The target is a Leptospira oxidoreductase of the short chain dehydrogenase/reductase family.

Target sequence: MKTNSEPNNLLAIVTGSSKGIGKAISEFLISEGYRVIGISRTKPKSTLLENSPLYRHVVLDLSDTKEIRLRLSNILKEEPPLKILVNNAGFGNFSPHEEIPFEELEKMLTVNFVSPILITKLFLRDLKKMEVGSFKFTRSRH

Starting minibinder sequence: MSKPAEFDVEVDPDTGVIVADVEVPNDDDGDEEVPRPLILIAADGDDEEAEELALRLFRIILSAAS

In silico complex, binder last:
């Protein structure tokens, strides 16, 4: 008999969570007892996620890096310790031959590259606040 | 030759973070986007548990990408 996982009081953040890989990961993580914050422009169509008290959806445009900083910093203050980050969001055609307005190209590069880097930096900063106790600098002497 | 799906797992010794980089081959017609999830897991001094979690996430990614 599968026991429902007790909430483990750990946070996971999943970008691109409304469909595909991000949705599947979010569903798995709530089944394991994680608090999951899904980030995408649209909510997922999943009764499992919609009915779970462990899932919170944040509607956010990942091309808006200022709002990413604000929203995620506030979320990290209110949520359990951040354990898992899944940078999965992305879109667009990487072909340089399409007639893509520059603004669209800039948005695509921000969502696919800049914002994952920003979110990763926030994750690492939050990890330091959790005082990872085994963090020791080891170097060879010369 | 053909490029298999790759799942590289490393532990950053400075932070204790497990980084899993997933590369799924794009074999449909060569013009589609390739999903490239980047997974970071705080190990909390239990590297074995965190690595097992990364592997389970990898299997989910492969299943969802096919």
């Amino acid at each position: 008999m599968k026991t429902n996982s007790e909430p483990n009081n750990l946070l996971a953040i999943v970008t691109g969570s409304s469909k595909g890989i991000g949705k599947a990961i979010s569903e798995f993580l709530i089944s394991e007892g994680y608090r999951v914050i899904g980030i995408s422009r649209t909510k997922p169509k999943s009764t499992l996620l919609e009915n779970s008290p462990l899932y919170r959806h944040v509607v956010l445009d990942l091309s808006d890096t200022k709002e990413i900083r604000l929203r995620l910093s506030n979320i990290l203050k209110e949520e359990p310790p951040l354990k898992i980050l899944v940078n999965n969001a992305g879109f667009g055609n990487f072909s340089p031959h399409e007639e893509i307005p520059f603004e669209e190209l800039e948005k695509m590069l921000t969502v696919n590259f800049v914002s994952p880097i920003l979110i990763t930096k926030l994750f690492l900063r939050d990890l330091k606040k959790m005082e990872v106790g085994s963090f020791k600098f080891t170097r060879s002497r010369h | 030759m053909s490029k298999p799906a790759e799942f590289d797992v490393e532990v950053d010794p400075d932070t204790g973070v497990i980084v899993a980089d997933v590369e799924v081959p794009n074999d449909d017609d060569g013009d589609e986007e390739v999903p490239r999830p980047l997974i970071l897991i705080a190990a909390d001094g239990d590297d074995e548990e965190a690595e097992e979690l990364a592997l389970r996430l990898f299997r989910i990614i492969l299943s969802a990408a096919s």

Every structure here was computed, and each effect on binding comes from a calculated interface score rather than an experiment.

## Variant 1: the third strand

The binder edits Pro37Gln/Leu40Met were predicted to bind worse than the starting design. Pro37 had rested on target Ile21, while Leu40 made a backbone hydrogen bond to target Leu85 and nestled against Leu85 and Phe123. The variant could not be placed reliably, so its contacts and the cause remained unknown.

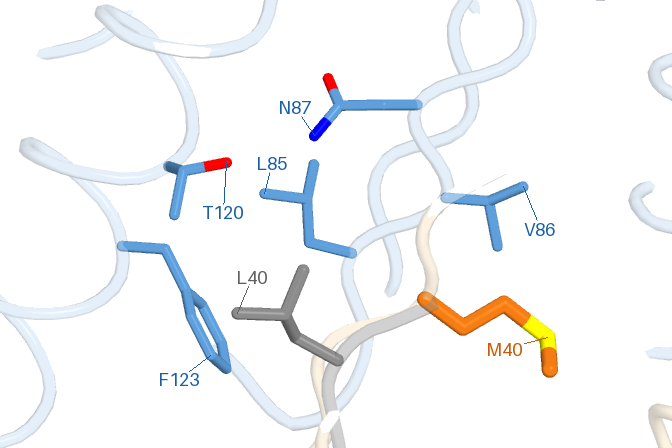
Leu40Met overlaid on the earlier pose, with the old side chain gray, the new one orange and target residues, including Leu85 and Phe123, blue. Throughout, dashed lines are the polar contacts of just the one model drawn; a bond that most other predictions lack is treated as absent in the text.

## Variant 2: the second and third strands

Val17Ile/Leu40Pro was far inferior by the score. Val17 had lain against target Phe123 and Leu127. Again the model gave no trustworthy placement. Proline lacks a backbone NH and fits strands poorly, so it may have disrupted the pairing with target Leu85, though neither edit was tested alone.

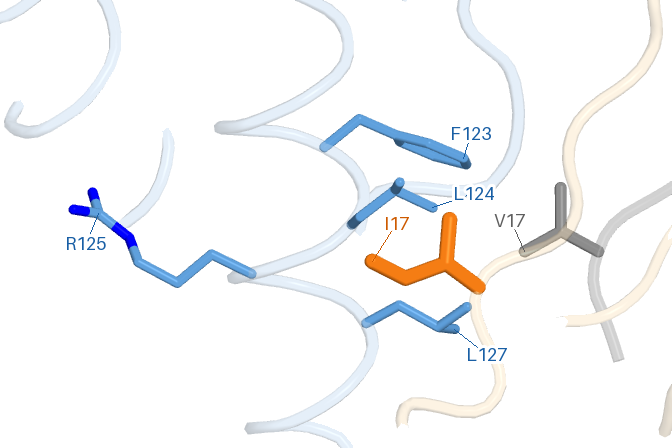
Val17Ile overlaid on the earlier pose, beside target Phe123 and Leu127.

## Variant 3: strand and helix

Leu38Gln/Leu57Ile was predicted to bind better and became the best design so far. Gln38 kept the backbone hydrogen bond to target Asn87. In the binder's helix, Leu57 had touched target Phe28 and Leu29, whereas Ile57 touched Ile25 and Phe28. Its branched shape may have suited that hydrophobic helix face, but Gln38 could equally have contributed. Binder Ile39 lost its contact with target Val86.

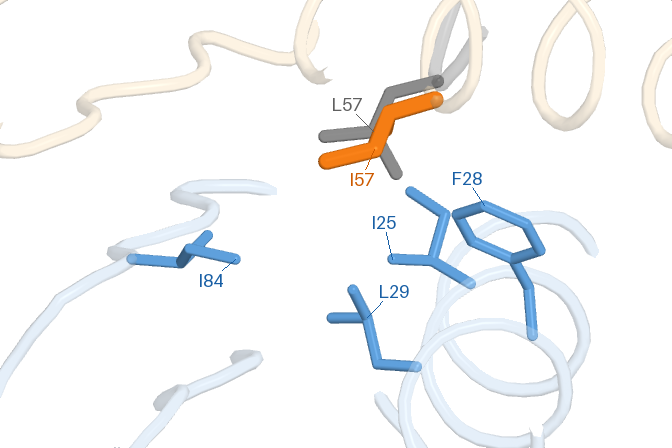
Leu57Ile among target Ile25, Phe28 and Leu29.

## Variant 4: positions 38 and 61

With Gln38Arg/Ile61Trp, predicted binding was far worse. Arg38 preserved the backbone bond to target Asn87. Ile61 had spanned target Ile21 and Ile25, but Trp61 reached only Ile21, and the binder moved. The large indole ring probably fitted less well between the two isoleucines, although an effect of arginine could not be excluded.

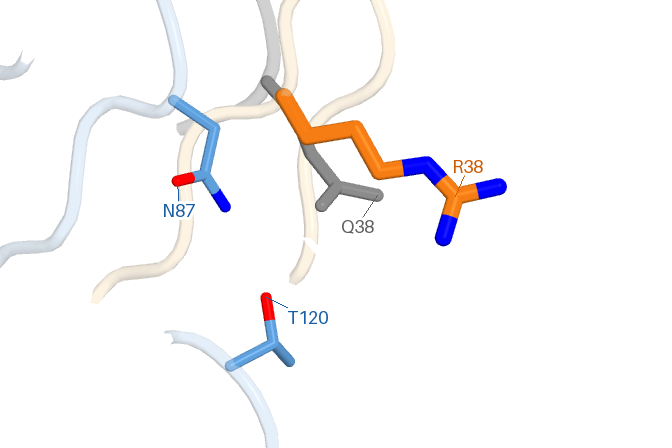
Gln38Arg near target Asn87 and Thr120.

## Variant 5: positions 35 and 60

Pro35Thr/Ile60Val was superior by the score, and both edits were carried forward. Pro35, which by then lay against target Gly90, gave way to a threonine touching Ile21 as the binder repositioned. Val60 retained isoleucine's contacts with target Ala24, Ile25 and Phe28. A smaller side chain there might have let the helices settle together, but the gain belonged to the pair.

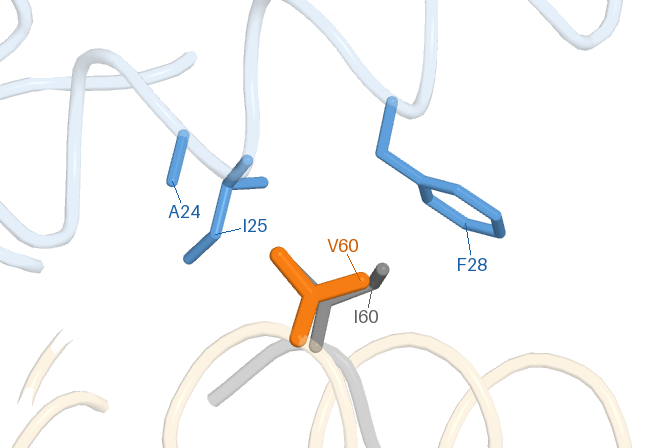
Ile60Val against target Ala24, Ile25 and Phe28.

## Variant 6: loop and helix

Asp31Val/Val60Phe was predicted to bind far worse than the best design so far. Either residue at 31 only grazed target Asn93. Phe60 kept target Ala24 and Phe28 but lost Ile25. In the altered pose, binder Arg56 left target Phe28 and Ala64 left Ile21, suggesting that the ring displaced the helix. New contacts from binder Val24 to target Ile21 and Ile39 to Val86 did not compensate.

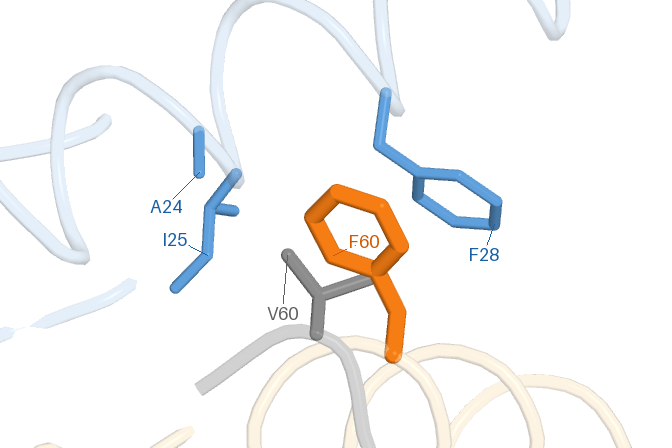
Val60Phe beside target Ala24, Ile25 and Phe28.

## Variant 7: positions 17 and 45

The score rated Val17Ala/Gly45Ala inferior. Val17 had leaned on target Phe123, whereas the shorter alanine merely brushed Leu124 and Leu127. Position 45 had no lasting contact before or after. The binder moved, and its Asp44 lost a salt bridge to target Lys83. Reduced hydrophobic contact or a less flexible loop could each have been responsible.

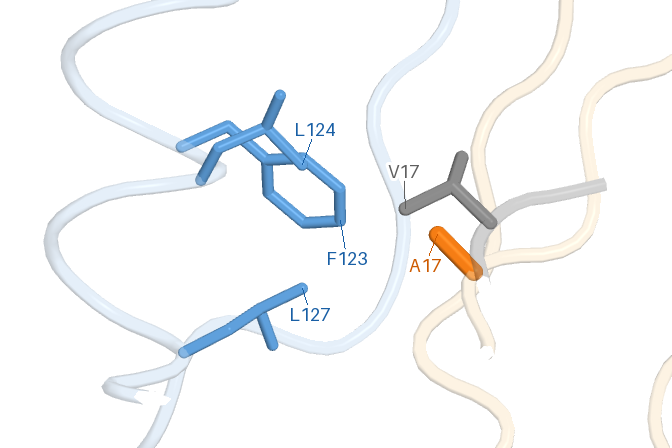
Val17Ala near target Phe123, Leu124 and Leu127.

## Variant 8: positions 37 and 65

Pro37Lys/Ala65Ser was predicted to bind far worse. Pro37 by then sat against target Asn88; lysine kept that contact and added hydrogen bonds to the residue, including its backbone. Ser65, like alanine, scarcely reached target Ile21. The binder adopted a different pose altogether, so the added bonds may have come at the expense of the overall fit.

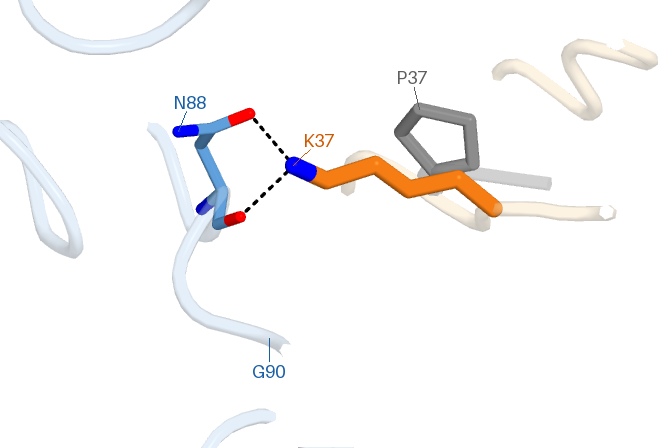
Pro37Lys near target Asn88 and Gly90, with the old binder superimposed on the new pose.

## Variant 9: two loops

Thr15Ile/Glu33Leu came out inferior by the score. Thr15 had skimmed target Leu124, Lys128 and Glu131, and isoleucine made firmer contact with Lys128. Glu33 had rested on target Asn93, but leucine only grazed Gly92 and Phe94. As the binder moved, its Leu40 traded target Phe123 for Leu127. These losses may have outweighed the gain at 15.

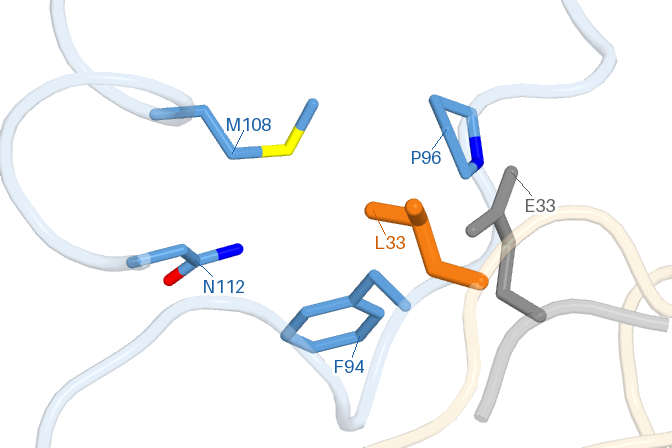
Glu33Leu with target Phe94, Pro96, Met108 and Asn112, the old binder overlaid on the new pose.

## Variant 10: positions 40 and 64

For Leu40Phe/Ala64Val, the prediction was far worse binding. Phe40 held on to target Leu85, backbone bond included, but exchanged Phe123 for Thr120. Val64 added target Gly20 to alanine's contact with Ile21. The repositioned binder also brought Ile39 to target Val86 and Asp44 to Met130. Either larger side chain might have disturbed a close fit.

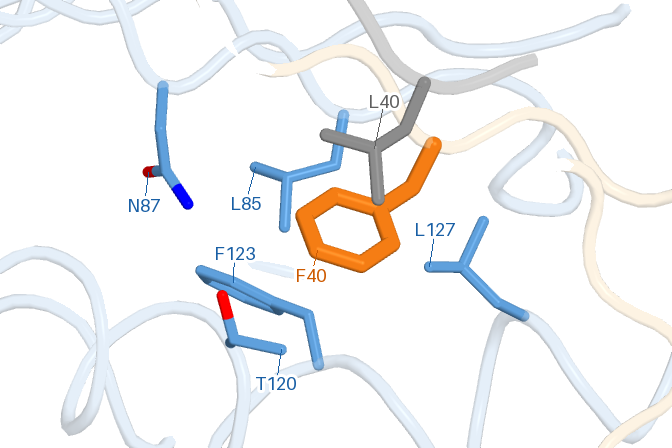
Leu40Phe among target Leu85, Thr120 and Phe123.

## Variant 11: the loop before the helix

Gly45Leu/Asp46Arg was far inferior by the score. Neither original residue had engaged the target consistently; afterwards Leu45 just brushed target Lys83, Arg46 remained free and the binder had moved. The contacts did not explain the result. Losing a flexible glycine or reversing a charge near Lys83 may have mattered.

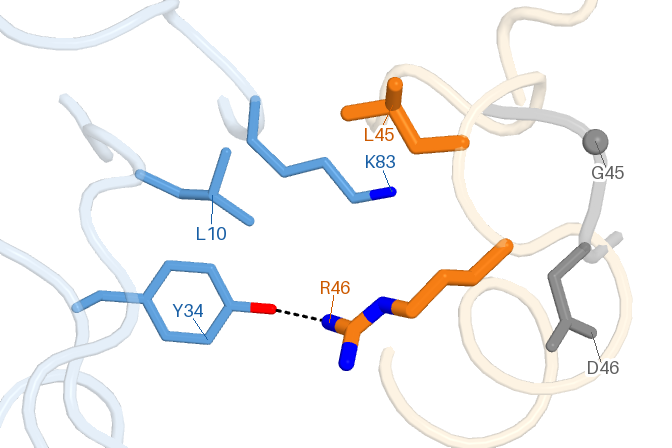
Gly45Leu/Asp46Arg with target Tyr34 and Lys83, the old binder superimposed on the new pose.

## Variant 12: positions 40 and 61

Leu40Arg/Ile61Leu was predicted to bind far worse. Arg40 retained leucine's interactions with target Leu85 and Phe123 and added Thr120. Leu61 kept target Ile21 but, like tryptophan earlier, lost Ile25, suggesting that shape mattered here as well as size. The pose changed, bringing binder Ile39 to target Val86 and Ile57 to Leu29 and Ile84, without offsetting the decline.

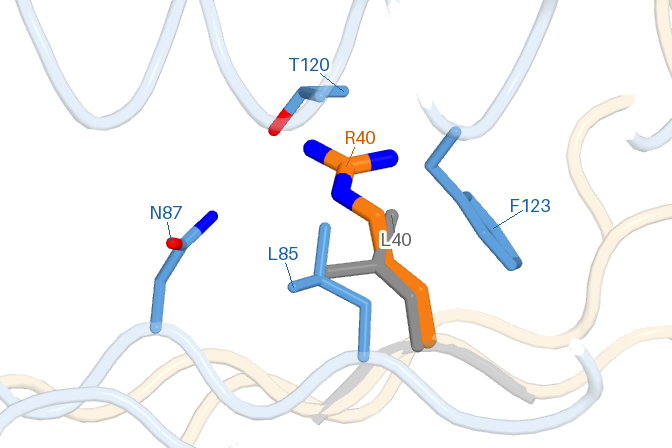
Leu40Arg among target Leu85, Thr120 and Phe123.

## Variant 13: along the helix

By the score, Arg56Lys/Ala64Arg was far inferior. Lys56 still touched target Phe28 but lacked arginine's salt bridge to Glu32. Arg64 spread from target Ile21 onto Gly20 and Ala24. The binder shifted, with Leu40 moving from target Phe123 to Leu127, Thr15 meeting Lys128 and Ile39 meeting Val86. The missing salt bridge and crowding at 64 were both plausible causes.

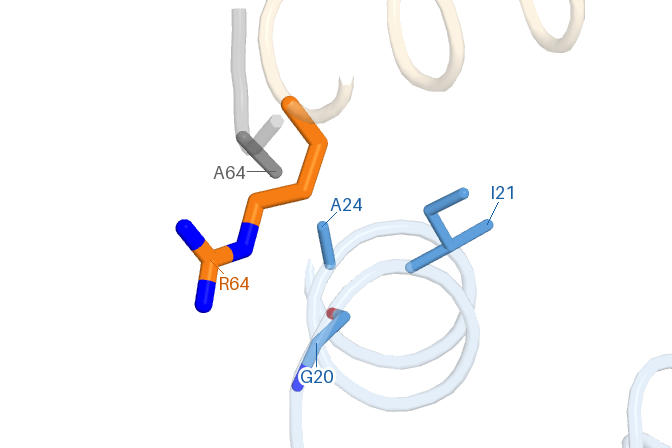
Ala64Arg against target Gly20, Ile21 and Ala24.

## Variant 14: positions 38 and 40

Gln38Asn/Leu40Arg was predicted to bind about as well as the best design so far, and was not kept. The backbone bonds to target Asn87 and Leu85 survived, and binder Ile39 regained target Val86. Arg40 gave up side-chain contact with Leu85 but lay against Thr120 and Phe123, perhaps using its long aliphatic stem. This tolerance pointed toward Ile61Leu as the main liability in variant 12, though it did not isolate that edit.

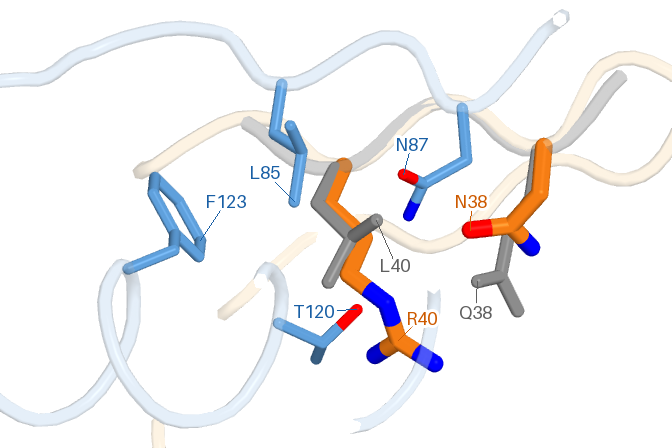
Gln38Asn/Leu40Arg beside target Leu85, Asn87, Thr120 and Phe123.

## Variant 15: positions 38 and 42

Gln38His/Ala42Leu gave far worse predicted binding. His38 kept the backbone bond to target Asn87, and Leu42 kept alanine's hydrogen bonds to Lys83 and contacts with Lys83 and Leu127. However, the binder moved: Ile39 reached target Val86, while Ile41 lost its contact with Lys83 and Asp44 its salt bridge. Extra bulk at 42 may have unsettled this end of the strand.

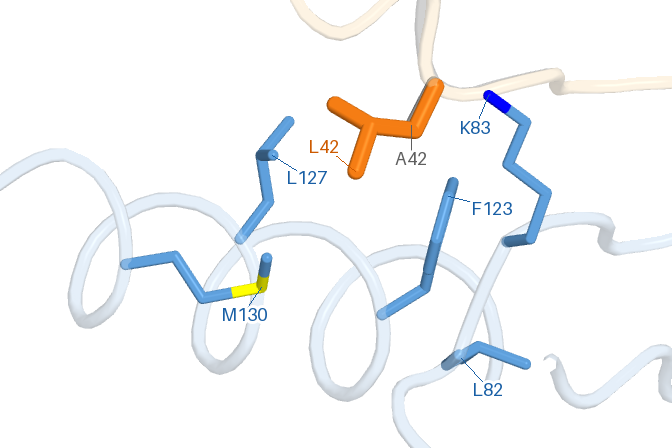
Ala42Leu near target Lys83, Phe123 and Leu127.

## Variant 16: asparagine and phenylalanine

Gln38Asn/Ile61Phe proved far inferior by the score. Asn38 added a hydrogen bond to target Asn87 alongside the backbone one. Phe61 touched target Ile21 but lost Ile25, and the shifted binder gained the same Ile39 and Ile57 contacts as in variant 12. Since Asn38 had been tolerated in variant 14, replacing Ile61 was the likelier cause.

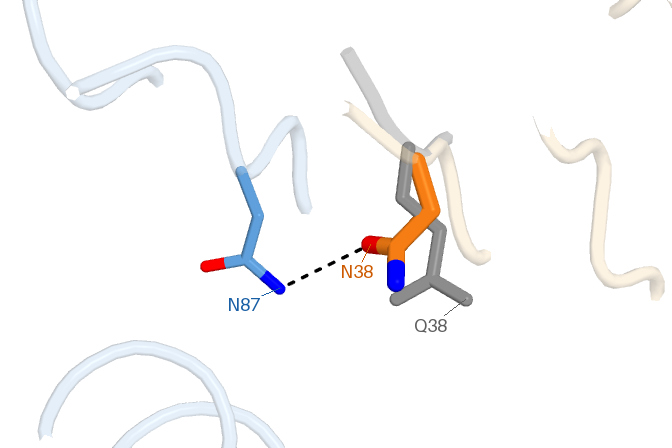
Gln38Asn beside target Asn87.

## Variant 17: positions 13 and 40

Pro13Lys/Leu40Tyr was predicted to bind worse. Position 13 formed no persistent contact either way. Tyr40 behaved like phenylalanine, keeping its interactions with target Leu85 while swapping Phe123 for Thr120. The binder moved, its Val24 meeting target Ile21 and Ile39 meeting Val86. An aromatic ring at 40 seemed poorly shaped to reach Phe123, although losing the loop proline could also have contributed.

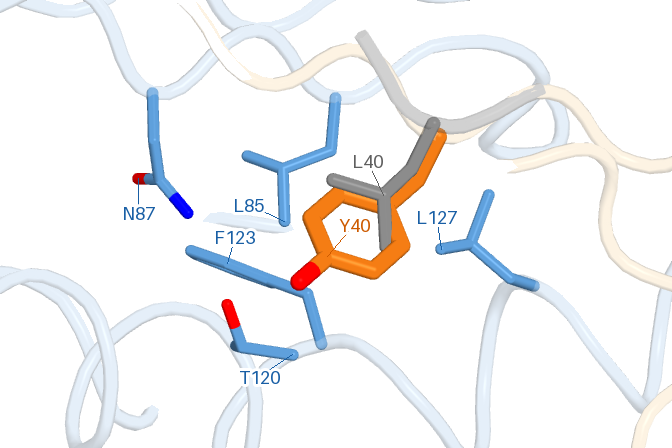
Leu40Tyr among target Leu85, Thr120 and Phe123.

## Variant 18: positions 37 and 43

Pro37Val/Ala43Ser was predicted to bind better and was kept. Val37 lay against target Asn88 as proline had, Ser43 only grazed Lys83 as alanine had, and the binder's position adjusted. These similar contacts did not account for the gain. Valine is compact and favors strands, which might have helped where the longer glutamine and lysine had not, but serine's share was unknown.

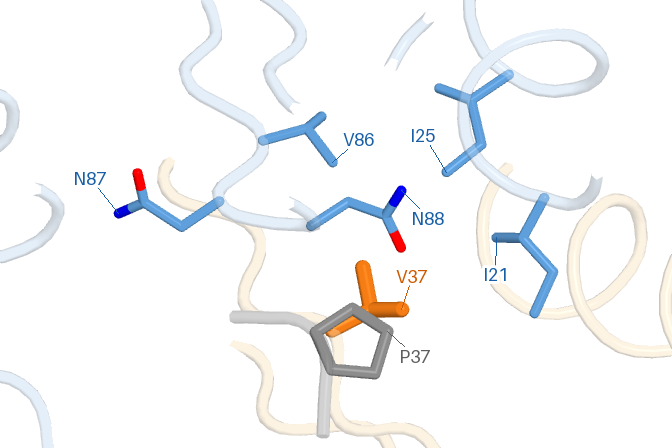
Pro37Val with target Ile21, Val86, Asn87 and Asn88.

## The resulting design

Variant 18 was the best overall, carrying Pro35Thr/Pro37Val/Leu38Gln/Ala43Ser/Leu57Ile/Ile60Val. It was predicted to bind far better than the starting design, with a confidently modelled interface.

Final sequence: MSKPAEFDVEVDPDTGVIVADVEVPNDDDGDEEVTRVQILIASDGDDEEAEELALRIFRVILSAAS

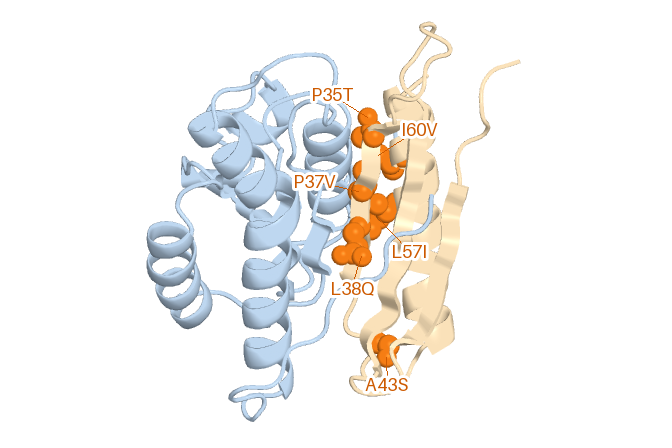
The final complex, with the target pale blue, the binder pale orange and side chains that differ from the start as orange spheres.

## What the predictions favor

The predictions favor a binder strand paired with the target's strand, through backbone bonds from Gln38 to target Asn87, Leu40 to Leu85 and Ala42 to Lys83. Because edits came in pairs, individual side-chain preferences are inferences. Position 37 suits compact valine, 41 a hydrophobic residue against target Lys83 and Ile84, and 42 a small one. Position 40 wants a side chain that reaches target Phe123: leucine did, and arginine was tolerated in one pairing. Binder Val17 supports that patch, with the loop residues Thr15 on target Leu124 and Lys128 and Glu33 on Asn93.

The binder's helix is favored with modest aliphatic side chains: Leu53 on target Ile84, Ile57 on Ile25 and Phe28, Val60 on Ala24, Ile25 and Phe28, and small Ala64 on Ile21. Ile61 bridges target Ile21 and Ile25, and every replacement tried lost Ile25. Arg56 adds contact with target Phe28 and a salt bridge to Glu32.

The predictions argue against proline at 40, aromatic rings at 40, 60 or 61, long polar residues at 37, added bulk at 42 or 64 and, more tentatively, replacing Gly45. Extra contacts alone were a poor guide, since many variants that gained them were predicted to bind worse.